The target is a PssE/Cps14G family polysaccharide biosynthesis glycosyltransferase from Bacteroidota, or possibly one domain of it.

Target sequence: MILVLLGTFPTQFERPLVAIDSLCREGIIREKVIVQNGFTEFPSQYLSYKPFLPVEELDQLYKEARIIISHAGSGSLLKGLKMGKKIIAIPRMPKYGEVVDEHQMEILSEFEKENYLLGWRESDDLKELLLRINKFEPQPFVSKKQNIIDFLDSYINAL

Starting minibinder: SRRRRARRAKRAAARRFLDFLRENAVRPDADSPDPEVRAEGYRYEREFRRLYYELRRAAEAYEAAARTGRERRESRRSVRNVDKVYRESLLL

In silico complex, binder last:
């Protein structure tokens, strides 16, 4: 099963759904696609929408997912990474009215640098990303919190 | 002096950011289906950014108070280090 996470921002984010629906129509995606769509509306006979999910049901979908396609929100990405899931992340962008700033682009860049996931940017083809993600070996998630704490301690004391 | 005041301000801002990271062991999920958890996530992100910008402004003021090439290099490294902390903290 493919789990799609659009986040809970009040703006529309249909760009990933257009591409996924197209691959479903072409027979390239043949497995169940479950979408946590939030406020986004996009008619499709192939996509199973779940706008509101109890935490327990969402957790079960994370466990069942073969691939996660997610907006570049830290919460959604970290949850999947901590479970060792293969993730394709697409950032909401200001140019499409999806968000007001570049924050998701910053998040995506940092996760990509660590080889935690594959990024889905405007120049990328989803069909090709789906082939790549099958062979992709994500780095195990390692929290850098203590490193940041140690750095700030050193930074404060080194002056 | 201006440089000493800027350094103290930078140190204070760094300590506030450090305290925030220690006090918030877990980043609340701003994408949570639970509206209370989601609201906590938004508050976390707003405070996180506020603390970062305070620290960055203080580091920039410290750079602006540099009088020598050595002080300038020190101050530029400090700004780069603050930006690095921000970026790595996005992975928390």

All structures and outcomes here are computed: each verdict rests on how a structure prediction model scores the interface, and none on a laboratory measurement.

The first variant, R22M, ranks about level with the starting design, which remains the template. In the binder's first helix, R22 rests against the target's I149 and forms a salt bridge with its D153. Methionine keeps the nonpolar contact with I149 but has no charge to offer the aspartate. Since losing the salt bridge carries no clear cost, that pairing is probably not essential to the predicted interface.

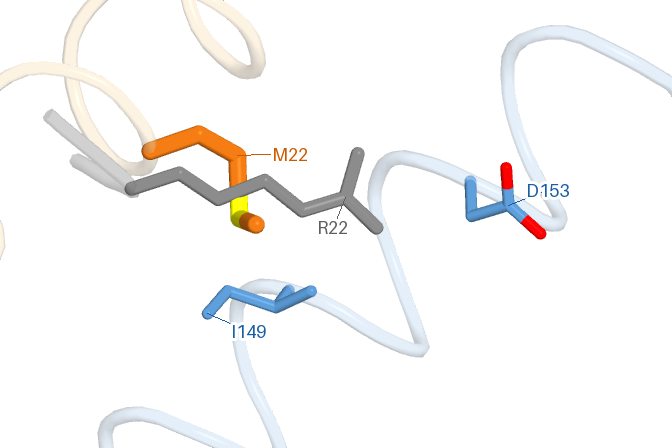
R22M beside target I149 and D153, with the old side chain in gray, the new one in orange and the target's residues in blue. Only one of the repeated predictions is pictured each time, with dashes for its possible hydrogen bonds; only those that persist from model to model count as bonds in the text.

R15Q has a neutral predicted effect and is not kept. Binder R15, also in the first helix, lies against the target's I156, and glutamine does the same. Both side chains have a stretch of methylene groups below a polar tip. That stretch is presumably what the isoleucine meets, leaving the charge with little to do.

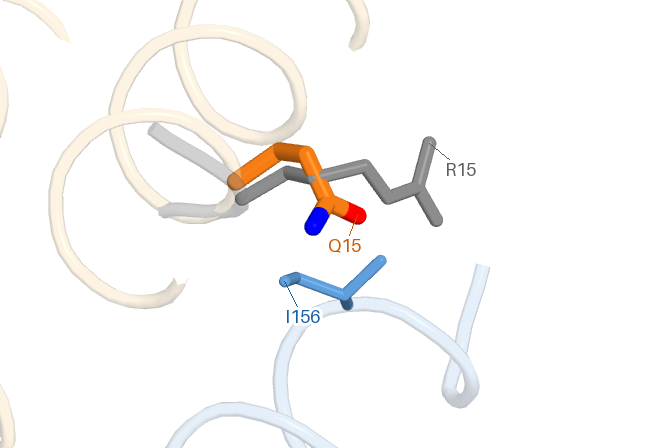
R15Q with target I156.

With A30G the ranking is essentially unchanged, and so the template stays. This residue belongs to the loop after the binder's first helix and hydrogen bonds to the target's T8 through its backbone. Glycine makes the same bond, as a main-chain interaction needs no particular side chain. The alanine's methyl group seems to add little.

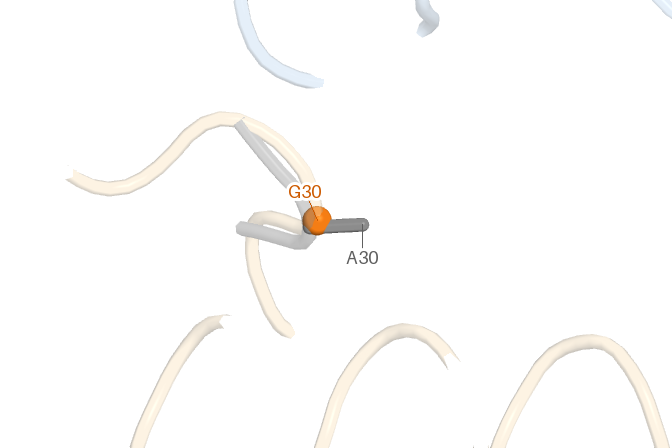
A30G, with no target residue near enough to be drawn.

The replacement R7M brings neither a predicted gain nor a loss and is left behind. Near the start of the first helix, binder R7 leans on L159, the last residue of the target chain. Methionine might seem a natural partner for a leucine, yet it only grazes it in the model. The contact fades without a penalty, which suggests that it is peripheral.

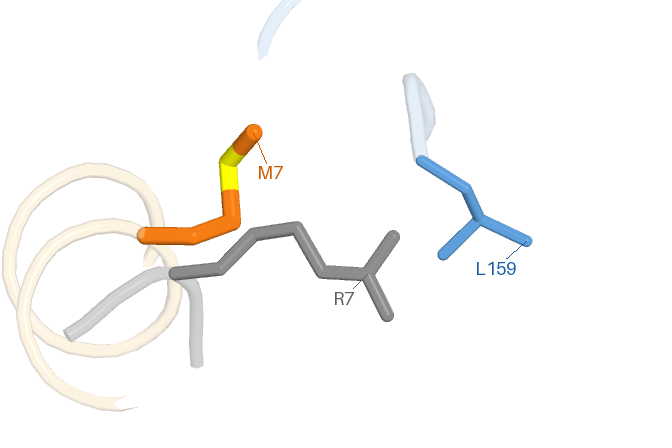
R7M with target L159.

Y86W is on a par with the template by the score and is not adopted. From the binder's third helix, Y86 donates a hydrogen bond to the target's E106. Tryptophan, which has a donor in its ring NH, also bonds to E106 and additionally reaches the target's H103. Small contacts come and go elsewhere. Either aromatic donor appears to serve here, and the larger ring earns nothing extra.

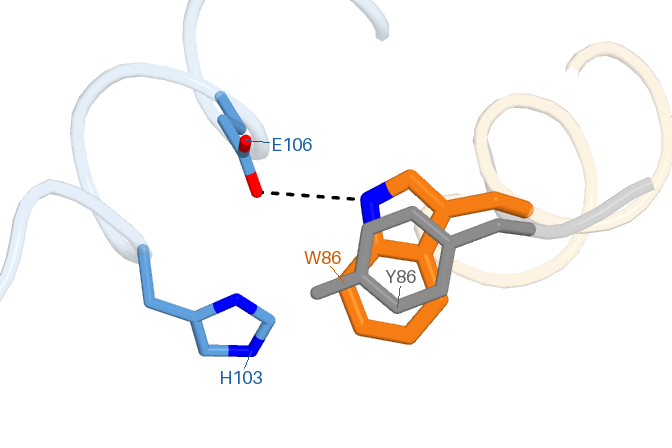
Y86W with target H103 and E106.

For R11E the predicted effect is negligible, and the template keeps its arginine. In the first helix, R11 lies across the target's I156 and L159, whereas the shorter glutamate just brushes I156. Even a reversal of charge with reduced contact is tolerated, so this position probably contributes little.

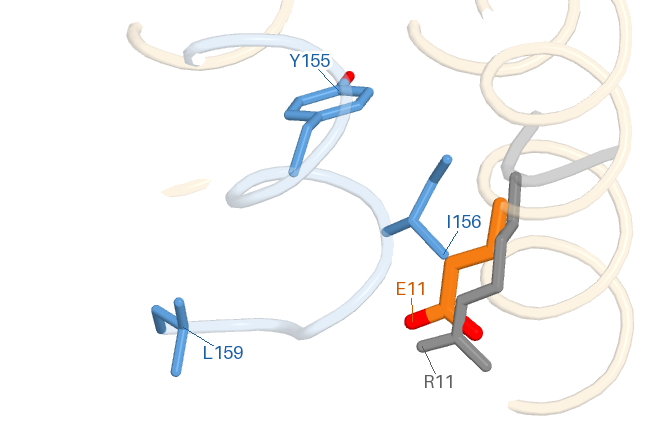
R11E with target Y155, I156 and L159.

V85W is a poorer predicted binder than the template and is dropped. Valine at this third-helix position sits against the target's F151. Tryptophan spreads over target I148, F151 and L152, while binder E88 loses its own contact with I148. A large hydrophobic ring looks well suited to such a nonpolar patch, but it may crowd the site and shift the helix. Touching more of the target does not guarantee a better fit.

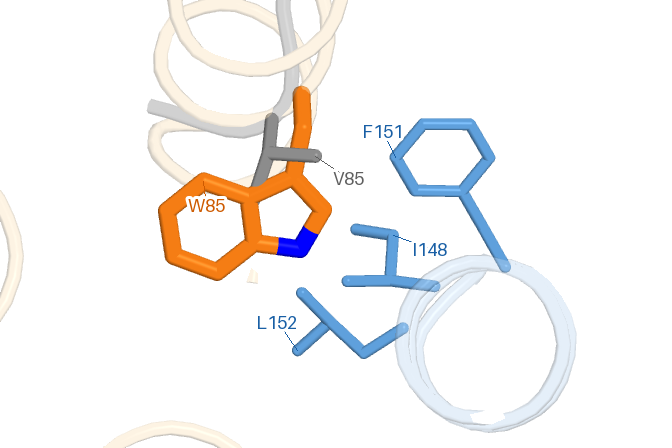
V85W with target I148, F151 and L152.

Next, R3F leaves the ranking much as it was and is set aside. At the beginning of the binder's first helix, neither arginine nor phenylalanine makes a lasting contact with the target. A hydrophobic ring has little to offer an interface when there is no surface within its reach.

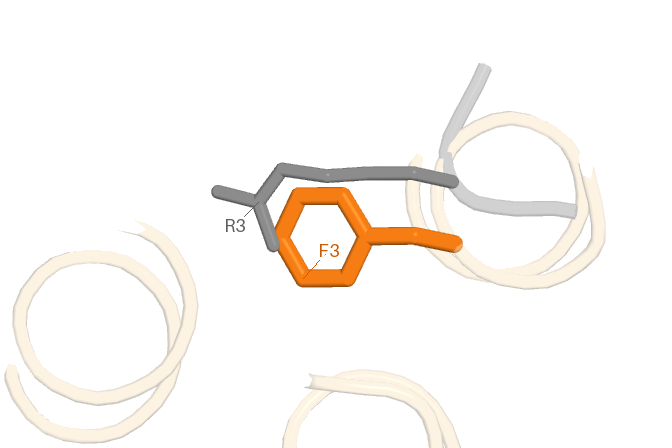
R3F, with no target residue close enough to show.

R49T gives a predicted loss, so R49 stays in the template. Extending from the binder's second helix, the arginine forms a salt bridge with the target's D101 and lies against its H103. Threonine is short and uncharged and keeps no steady hold on the target. The likely cause is the loss of both reach and charge, though this variant cannot separate them. Compare binder position 22, where giving up a salt bridge is harmless but the nonpolar contact survives.

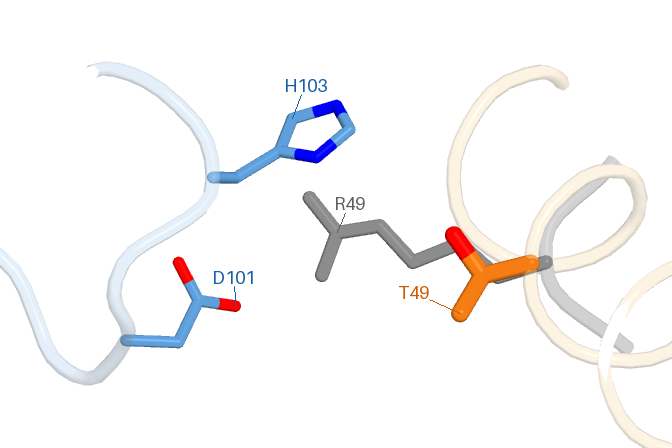
R49T with target D101 and H103.

L92Q ranks higher and becomes the template. The leucine at the binder's C-terminus touches the target's K145 and I148. Glutamine stays against K145, lets go of I148, and hydrogen bonds through its backbone to the target's S143. Farther away, binder D31 gains a contact with target G73 and a bond to the backbone of target S76, while a few other contacts lapse. A polar residue may suit a chain end beside serine and lysine, although the new bond at position 92 comes from the main chain, so the side chain's role may be indirect.

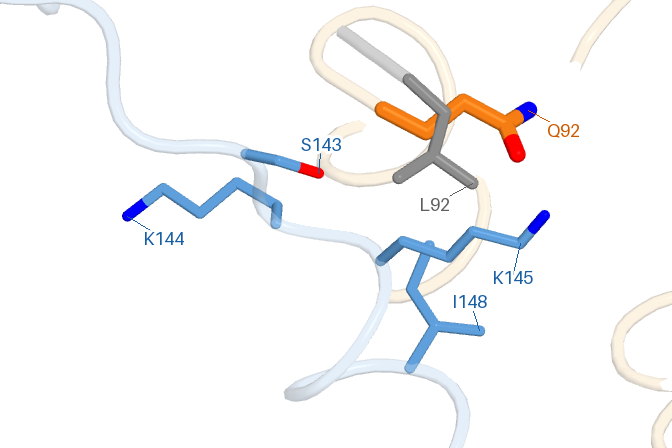
L92Q with target S143, K144, K145 and I148.

On this new template, the predicted effect of L90R is negative, and it is not carried forward. Binder L90, late in the third helix, nestles against the target's E106, I107 and E110. Arginine trades that packing for a hydrogen bond to target H103 and a salt bridge with E106. A positive charge near glutamates is chemically attractive, but the new polar links apparently fail to make up for the close fit of leucine, including its contact with the nonpolar I107.

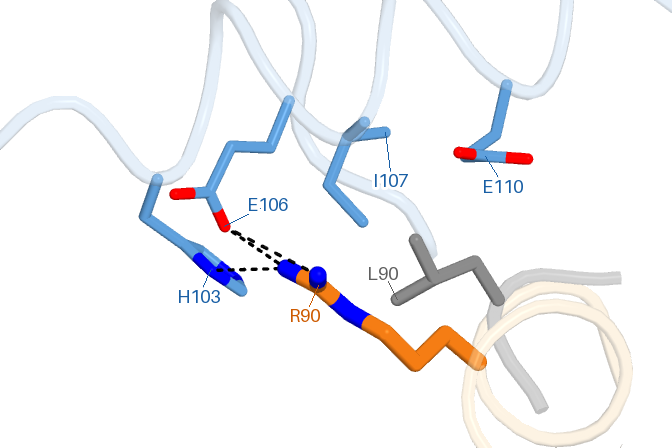
L90R with target H103, E106, I107 and E110.

L18I is inferior by the score, and the template retains leucine. From the first helix, L18 meets the target's I149, L152, D153 and I156. Isoleucine keeps the others but loses I149, and binder L21 comes away from target I148. The two side chains are isomers, but isoleucine branches closer to the backbone. The result suggests that this mostly hydrophobic face of the target helix is sensitive to shape as well as to greasiness.

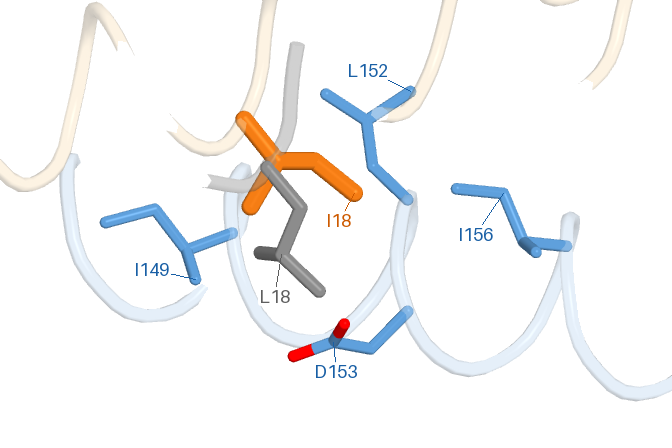
L18I with target I149, L152, D153 and I156.

L91V yields a predicted gain and joins L92Q in the template. At the end of the third helix, L91 contacts the target's E110, F111, E114, Y116 and K144, and shares a main-chain hydrogen bond with K144. Valine touches only E110 and F111. Elsewhere, binder D29 now meets target G75, and binder Y42 hydrogen bonds to target T8. The thinner local contacts do not explain the gain. One possibility is that a smaller side chain lets the rest of the binder settle more comfortably.

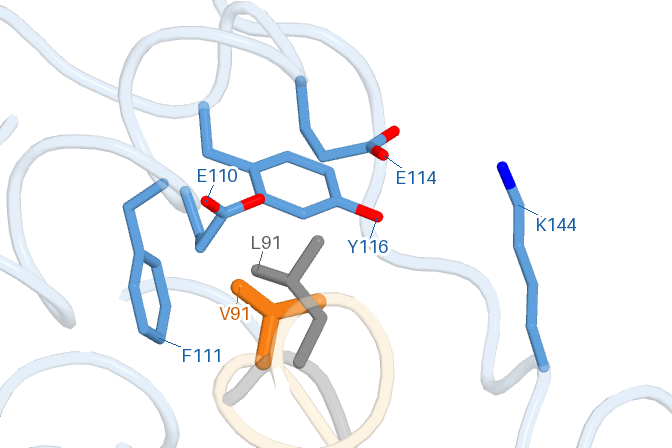
L91V with target E110, F111, E114, Y116 and K144.

The variant L90Y ranks far lower than the template and is discarded. Tyrosine preserves the leucine's backbone hydrogen bond to the target's S74 and its contacts with target E106, I107 and E110. It also reaches target H103 and hydrogen bonds to E106. Meanwhile, binder Y86 loses its own bond to E106, and binder E88 parts from target I148. The ring may be displacing its neighbors, though the contacts alone hardly account for so large a drop. Together with L90R, this suggests a site that suits a compact aliphatic side chain better than a longer one with a polar tip.

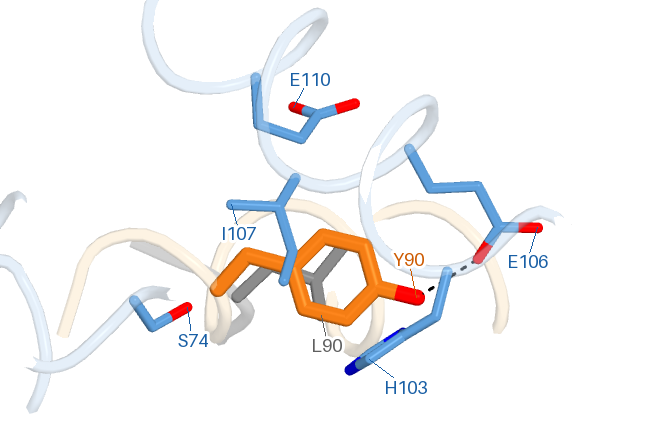
L90Y with target S74, H103, E106, I107 and E110.

R38Q is a better predicted binder, and the template now carries R38Q+L91V+L92Q. In the binder's second helix, arginine and glutamine both rest on the target's T8. With glutamine present, binder A30 regains its backbone hydrogen bond to T8, and binder Y86 bonds to target H103. Threonine offers no charge for an arginine to pair with, so a shorter, neutral side chain may cover it just as well while leaving more room for the nearby binder loop.

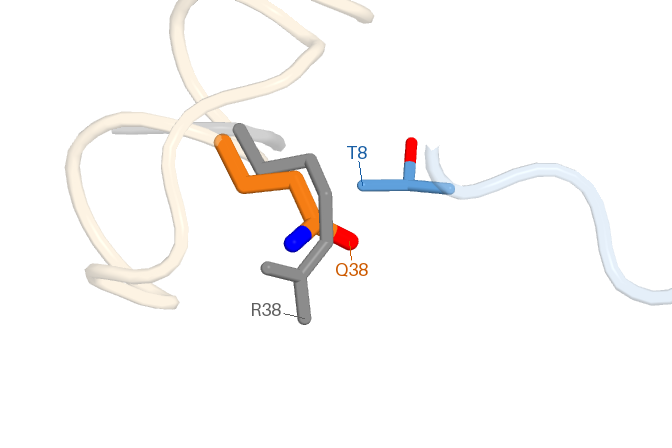
R38Q with target T8.

The predicted effect of K10L is positive, and it enters the template. In the first helix, K10 lies against the target's Y155 and L159, while leucine touches only L159. Binder A14 and V82 also lose contact with Y155, and the bond from binder Y86 to target H103 disappears. The contacts therefore offer no clear explanation. Leucine may simply be a better neighbor for another leucine, or it may stabilize the helix by removing a charge from a strongly basic stretch.

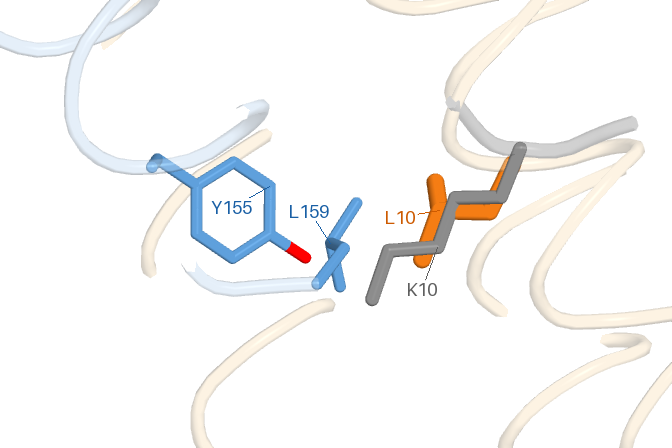
K10L with target Y155 and L159.

The best design overall is K10L+R38Q+L91V+L92Q, which ranks far higher than the starting design and has a confidently predicted interface.

Final sequence: SRRRRARRALRAAARRFLDFLRENAVRPDADSPDPEVQAEGYRYEREFRRLYYELRRAAEAYEAAARTGRERRESRRSVRNVDKVYRESLVQ

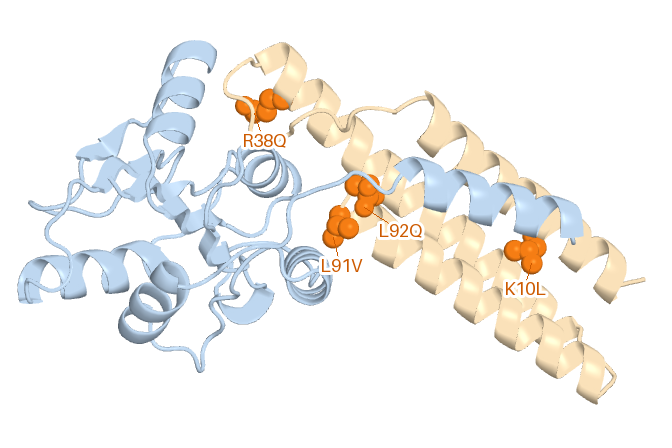
The whole final complex, with the target in pale blue, the binder in pale orange and the side chains that differ from the start as orange spheres.

For this target, the predictions favor well-fitted nonpolar side chains along the helix bearing I148, I149, F151, L152 and I156. On the binder, that means leucine over isoleucine at 18, valine over tryptophan at 85, and leucine over lysine at 10, near the target's terminal L159. Around target E106, I107, E110 and F111, they favor compact aliphatic residues, with leucine at binder position 90 and valine at 91, followed by a polar glutamine at 92.

Among the polar contacts, the predictions favor keeping the long, positive R49 of the binder against target D101 and H103, and placing a neutral glutamine at 38 beside target T8. Binder position 86 accepts either tyrosine or tryptophan as a donor to target E106. The binder's loop also holds target H71 and S76 through D31, and target K145 through the backbone of N24 and A25, but the importance of these links is untested. Binder positions 3, 7, 11, 15, 22 and 30 tolerate the replacement tried at each. The changes to avoid, by these predictions, are shortening R49 to threonine, altering the branching at 18, and putting larger side chains at 85 or 90, above all tyrosine at 90, even when they appear to add contacts.